Student: What is the target, and where does the binder sit on it?

Tutor: The target is a DUF5655 domain-containing protein. The site runs across several strands and the neighbouring loops and helices, mixing charged and hydrophobic side chains.

Student: Here is the target sequence: MSNWREKLRSMVEESSQSRSEQLAAQERVEKRREEIRQFIQDPVLPAFEDIKEELEKYGRVVEITPGKYKARLVVYLNDAEEFSYVIRGDAAHHMSFAWPVIRPGEEDNEVARAEIQRPGGLKRAFRLEEFTREGIIEDFLAGYKNWVQ

And here is the starting minibinder, 73 residues long: MTLRELYERLLRENRIIMRGHSAIMEANFEAADEQGRFDRSEEAQASDRRADRLWRTAKALRRLARRVRRLAQ

The predicted pose of the binder on its target:
């Protein structure tokens, strides 16, 4: 029984190391969330405002709904929705201290990603650096063209 | 049924279908906010496919309504 204190210490130390690793992983996820939040503020929302300003010259009403990690643009004509365009970010896996942050065989992605959700669009995540203000506008126009034609 | 009546019916049907599409898109958008991550479940994918089908149907109705309008002129 004299070694039970060493066994207890070992159990506690192993638990502390596992928790430290989980906290470090959570910090990486939170950093990616902050990158997404900033990305929504620039370039996503300015691109959406540019689109809104132009479409409103042609009798449309455009509603922009910002979120922390996402933004939605909806185009209305005569009180009816014509088109919806969403950009949303992806920062991480499940936030759980009981689960691995990175699944076996999967690398921790050190860069945040975002996905476009629009009618007829591909559901692929891209790095934030692939999105420019002008690129967002061009992708919106590509999708919107299919509606108005 | 007259061409004008058909045109107006197609516009009403288009609006109904688009309201359904809009409701799904709004629900998907609201559901995604809390964690900053994609929902890749089969339920989410089925919801996205349903929204896409509704939008395609609405687009088809709109195109048909425009053709009916031209024939009525």
């Amino acid at each position: 029984m004299s070694n039970w204190r060493e066994k207890l210490r070992s159990m506690v130390e192993e638990s502390s190391q596992s928790r430290s690793e989980q906290l470090a992983a959570q910090e990486r996820v939170e950093k990616r969330r902050e990158e997404i939040r900033q990305f929504i503020q620039d370039p996503v929302l300015p691109a959406f405002e540019d689109i809104k300003e132009e479409l409103e010259k042609y009798g449309r009403v455009v509603e922009i709904t910002p979120g922390k990690y996402k933004a939605r643009l909806v185009v209305y004509l005569n009180d009816a929705e014509e088109f919806s365009y969403v950009i949303r970010g992806d920062a991480a896996h499940h936030m759980s201290f009981a689960w691995p942050v990175i699944r076996p065989g999967e690398e921790d992605n050190e860069v945040a990603r975002a996905e476009i959700q629009r009618p007829g669009g591909l559901k692929r995540a891209f790095r934030l650096e692939e999105f420019t203000r002008e690129g967002i506008i061009e992708d919106f126009l590509a999708g919107y063209k299919n509606w108005v034609q | 049924m007259t061409l004008r009546e058909l045109y107006e019916r197609l516009l009403r049907e288009n609006r109904i279908i688009m309201r359904g599409h809009s409701a799904i898109m709004e629900a998907n958008f609201e559901a995604a906010d809390e964690q900053g991550r994609f929902d890749r479940s089969e339920e989410a994918q089925a919801s996205d496919r349903r929204a896409d089908r509704l939008w395609r149907t609405a687009k088809a109705l709109r195109r048909l309504a425009r053709r009916v309008r031209r024939l009525a002129q």

How are changes judged?

Tutor: Structures and outcomes are computed rather than measured, each effect reflecting how a prediction rates the interface. Every candidate is made from the best design so far, the parent, and compared with it.

Student: What does M25E+A32S do?

Tutor: The modelled interface is essentially unchanged. Binder Met25, in the first helix, only grazes target Arg72, Ser84 and Gln117, and glutamate stays similarly peripheral. In the binder's loop, Ser32 gives up alanine's faint contacts with target Lys70 and Arg88.

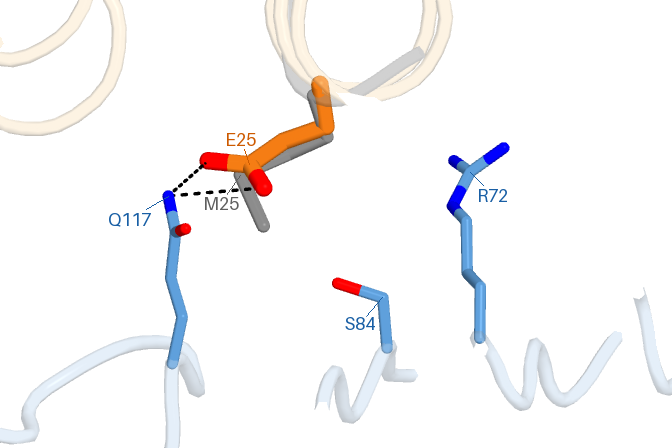
M25E beside target Arg72, Ser84 and Gln117, with the old side chain gray, the new one orange and target residues blue. Here and below, any dashes link polar atoms that lie close in one sampled model; the text follows the consensus of the predictions, so the two can differ.

Student: And R15Y+G36R?

Tutor: It comes out far behind in the prediction. In the parent, Arg15 hardly reaches the target, while loop residue Gly36 forms a backbone-to-backbone hydrogen bond with target Ala91. That bond may need glycine's flexibility, but the candidate cannot be placed reliably, and either change could be responsible.

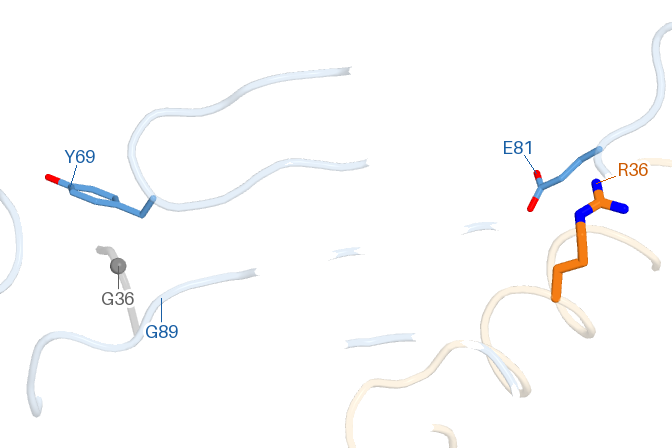
G36R laid onto the parent's pose, with target Tyr69, Glu81 and Gly89.

Student: How about E26R+F29R?

Tutor: The modelled interface deteriorates. Phe29, on the binder's first helix, lies against target Thr65, Lys70, Ala71, Arg72 and Val86, and binder Glu26 also touches Arg72. In the candidate the binder shifts: Arg26 has no lasting contact, and Arg29 pairs with target Glu81 but sits close to the positive Arg72. Repulsion and lost packing plausibly both contribute.

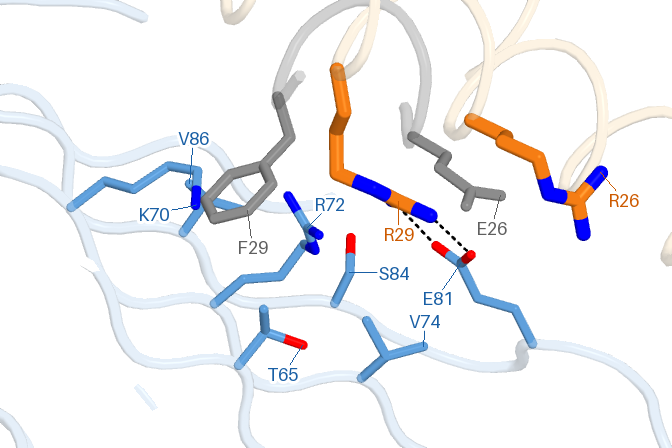
F29R and E26R with target Lys70, Arg72, Glu81 and Val86.

Student: What happens with A32P+F38W?

Tutor: It comes out about level. Binder loop residue Phe38 covers target Arg88, Gly89, Asp90, Ala114, Glu115 and Ala125, whereas tryptophan keeps only Arg88 and Glu115. Binder Pro32 makes no stable contact, though the neighbouring Ala31 gains a backbone hydrogen bond to target Lys70.

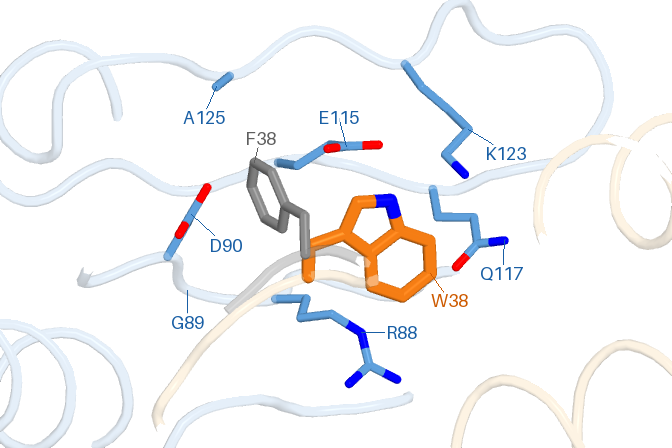
F38W among target Arg88, Asp90, Glu115 and Ala125.

Student: And F29G+E30N?

Tutor: This candidate falls behind in the prediction, and its position on the target is uncertain. Binder Glu30 only brushes target Lys70 in the parent, so losing the Phe29 ring seems the likelier cause. Glycine may also loosen the helix.

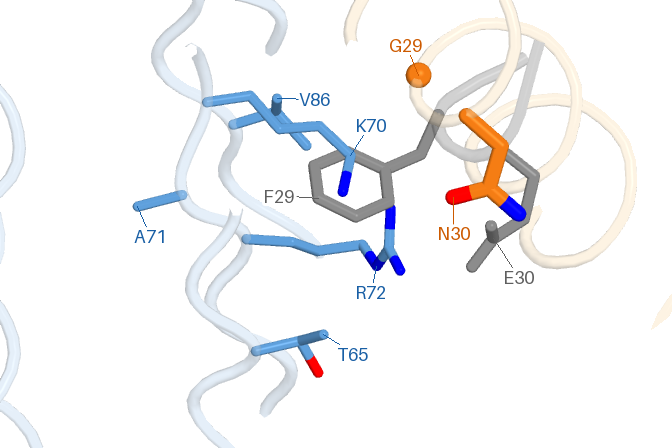
F29G and E30N near target Thr65, Lys70, Arg72 and Val86.

Student: What about A32D+R37G?

Tutor: The modelled interface holds steady. Binder loop residue Arg37 rests against target His94, while glycine merely skims Arg88, Gly89 and Asp90. Binder Asp32 finds no partner, but the backbones of Asn28 and Ala31 gain hydrogen bonds to target Arg88 and Lys70 respectively, perhaps compensating.

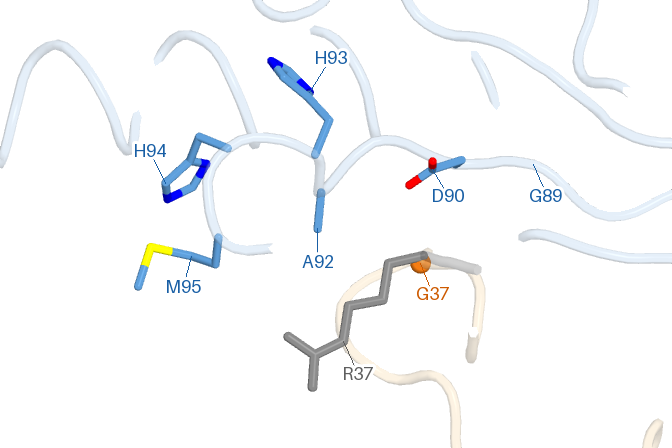
R37G with target Gly89, Asp90 and His94.

Student: How does S22E+M25F fare?

Tutor: The modelled interface deteriorates sharply, leaving no trustworthy pose. The parent's Ser22 hydrogen-bonds to target Glu81, so a glutamate there might be repelled, and a rigid ring at binder position 25 might crowd the strands. Both explanations are conjecture.

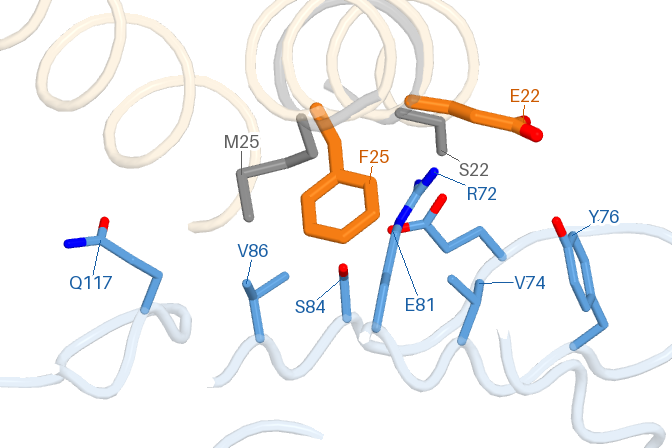
M25F and S22E laid onto the parent's pose, with target Arg72, Glu81, Ser84 and Gln117.

Student: And D33F+D48E?

Tutor: It lands far behind in the prediction, with no dependable placement. In the parent, loop residue Asp33 leans on target Lys70, and Asp48 in the second helix forms a salt bridge with target Lys123. Removing a charge beside one lysine or lengthening the side chain that meets the other could each spoil the fit.

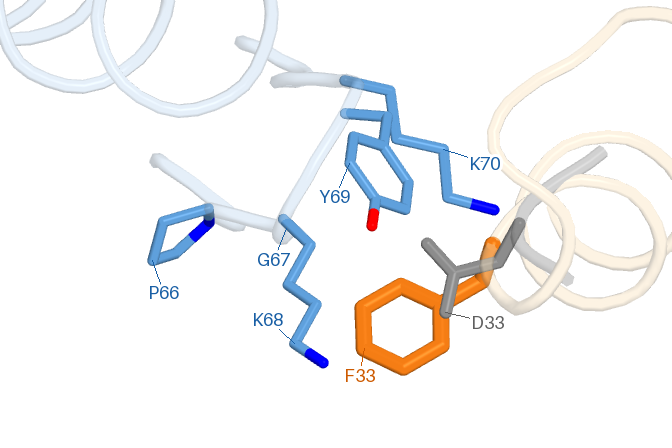
D33F beside target Lys68, Tyr69 and Lys70.

Student: What does A32S+R37E give?

Tutor: The modelled interface improves, and this candidate becomes the parent. Binder Glu37 trades arginine's contact with target His94 for a salt bridge to Arg33 and packing against Ala92. Binder Asp48 also gains a hydrogen bond to target Gln117. Since Ser32 has no lasting contact, the new charge pair is the likelier explanation, though it is not tested alone.

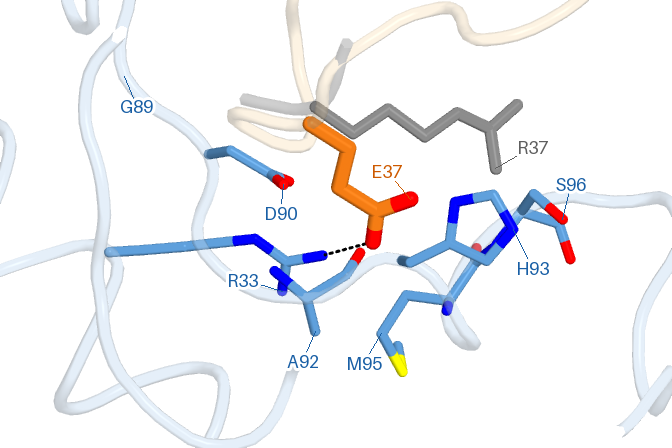
R37E with target Arg33, Asp90 and Ala92.

Student: How about S22G+F29E?

Tutor: It comes out behind in the prediction. Binder Glu29 forms a salt bridge with target Arg72 but lets go of Thr65 and Ala71. Binder Gly22 exchanges serine's bond to target Glu81 for a backbone bond to Arg72, and Asp48 loses its bond to target Gln117. The added charge pair apparently cannot cover these losses.

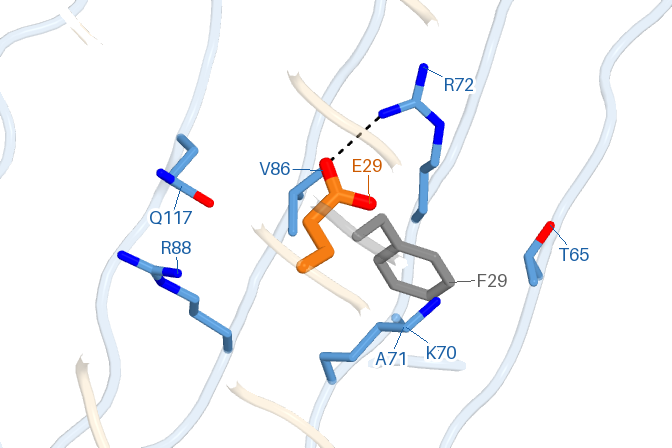
F29E among target Thr65, Lys70, Ala71 and Arg72.

Student: And F29L+A31L?

Tutor: Here the modelled interface deteriorates. Binder Leu29 is hydrophobic but smaller than phenylalanine, and misses target Thr65 and Ala71. Both changed positions lose their backbone hydrogen bonds to target Lys70, although binder Asp33 gains a salt bridge to it. Shape may matter here as well as hydrophobicity.

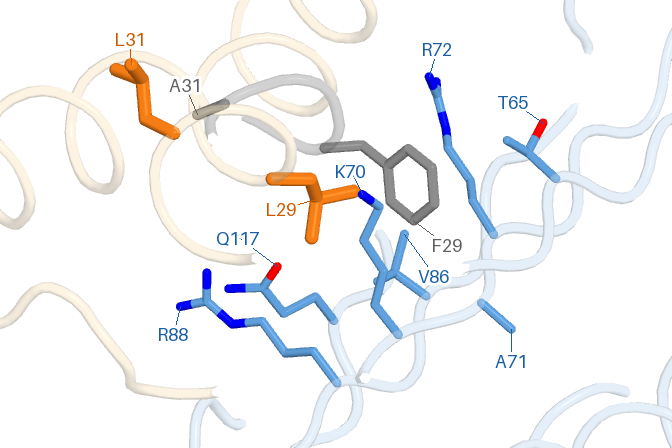
F29L and A31L near target Thr65, Lys70, Ala71 and Val86.

Student: What about F29D+K59R?

Tutor: The prediction puts it behind the parent. Binder Asp29 pairs with target Arg72 but abandons Thr65, Ala71 and Val86. On the binder's second helix, Arg59 keeps lysine's hydrogen bond to the backbone of target Asn146 and adds contact with Trp147, so suspicion falls mainly on position 29.

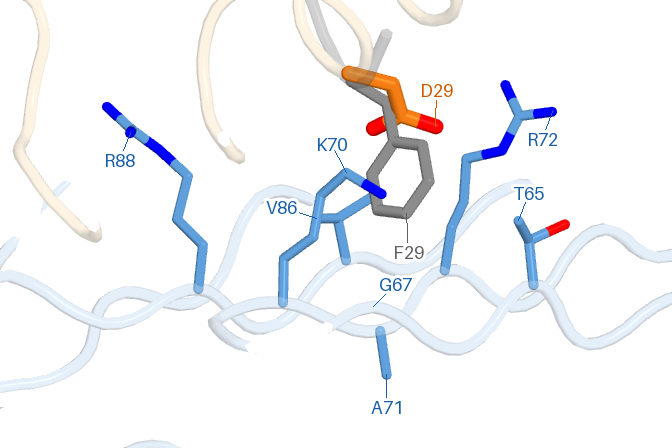
F29D with target Thr65, Ala71, Arg72 and Val86.

Student: What comes of Q35N+R40D?

Tutor: The prediction is much the same, so the parent stays. In the binder's loop, Asn35 preserves glutamine's packing and backbone hydrogen bond with target Arg33. Binder Asp40 loses arginine's salt bridge to target Asp90, which suggests that this bridge is dispensable here.

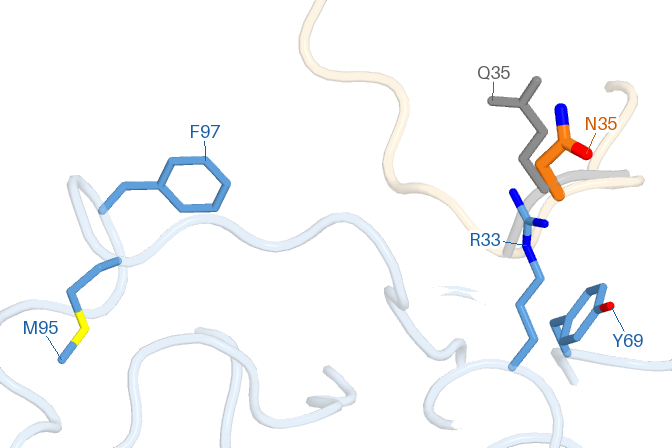
Q35N beside target Arg33, Tyr69, Met95 and Phe97.

Student: And Q35N+F38I?

Tutor: It comes out ahead in the prediction, and both changes are carried forward. Binder Asn35 again holds target Arg33, while Ile38 sits against target Arg88, Asp90 and Glu115, a smaller footprint than phenylalanine's. A compact, branched side chain may suit the loop, but the contacts do not explain the gain.

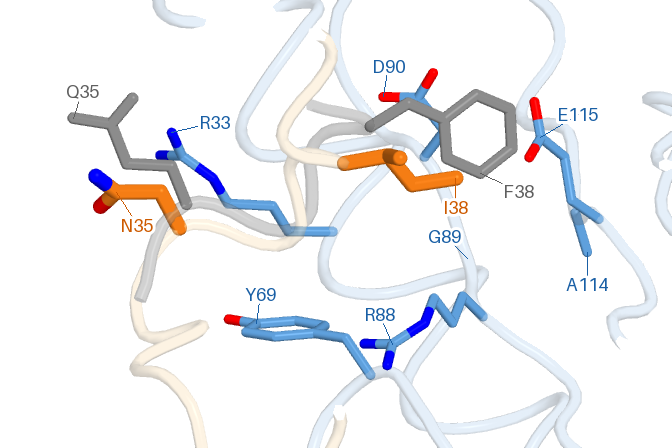
F38I and Q35N with target Arg33, Arg88, Asp90 and Glu115.

Student: How does A44R+K59L do?

Tutor: The modelled interface improves, making this the new parent. Binder Leu59 drops lysine's hydrogen bond to target Asn146 and keeps the contact with Trp147, whose aromatic ring may prefer a nonpolar neighbour. Arg44, also in the binder's second helix, has no persistent target contact, but it could act through helix stability or charge, so neither change gets sole credit.

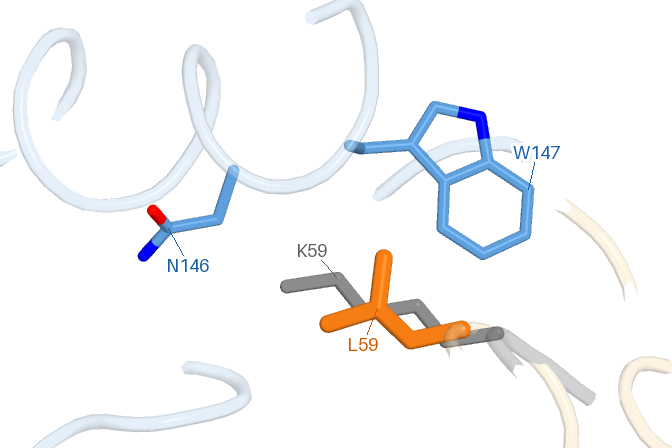
K59L beside target Asn146 and Trp147.

Student: What about F29L+L59Y?

Tutor: That candidate comes out far behind in the prediction. Binder Leu29 loses target Thr65, Ala71 and Val86, while binder Tyr59 lies against target Asn146 and Trp147. Binder Glu26, Ala31 and Asp48 also lose their respective contacts with target Arg72, Lys70 and Gln117, suggesting that the disturbance spreads beyond the changed positions.

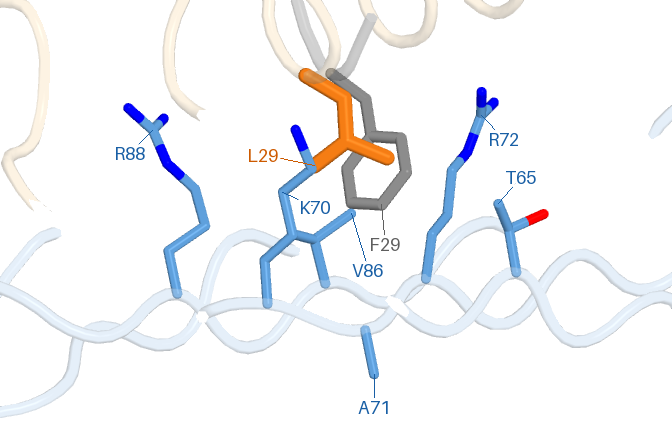
F29L among target Thr65, Lys70, Ala71, Arg72 and Val86.

Student: Which design is best overall?

Tutor: The one carrying A32S+Q35N+R37E+F38I+A44R+K59L. It comes out far ahead of the start, with a confidently predicted interface.

Its sequence is: MTLRELYERLLRENRIIMRGHSAIMEANFEASDENGEIDRSEERQASDRRADRLWRTALALRRLARRVRRLAQ

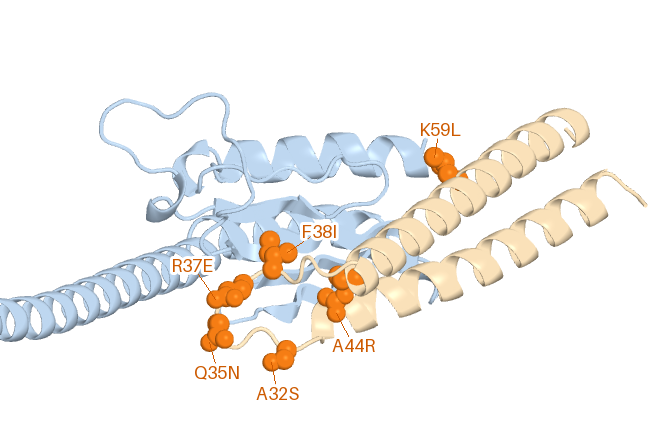
The whole final complex, with the target pale blue, the binder pale orange and side chains that differ from the start as orange spheres.

Student: So what does this target want from a binder?

Tutor: On the binder's first helix, the predictions favor phenylalanine at 29, spread across target Thr65, Lys70, Ala71, Arg72 and Val86. Every candidate replacing it falls behind, whether with glycine, leucine or a charged residue, though each carries another change too. The best design also keeps a small hydrogen-bond donor, Ser22, facing target Glu81.

In the binder's loop, they favor an acidic residue at 37 for target Arg33, and isoleucine at 38 together with Asn35, while Gly36 bonds to the backbone of target Ala91. Positions 32 and 40 appear tolerant.

On the second helix, the favored design links Asp48 to target Lys123 and Gln117. Binder Trp55, Ala58, Leu59 and Arg62, joined by Met18 from the first helix, give target Trp147 largely nonpolar surroundings, although of these only position 59 is varied.

Besides losing the Phe29 ring, the predictions disfavor the paired changes that put bulky residues at binder positions 15 and 36, an acid at 22 with a ring at 25, or a ring at 33 with a longer acid at 48.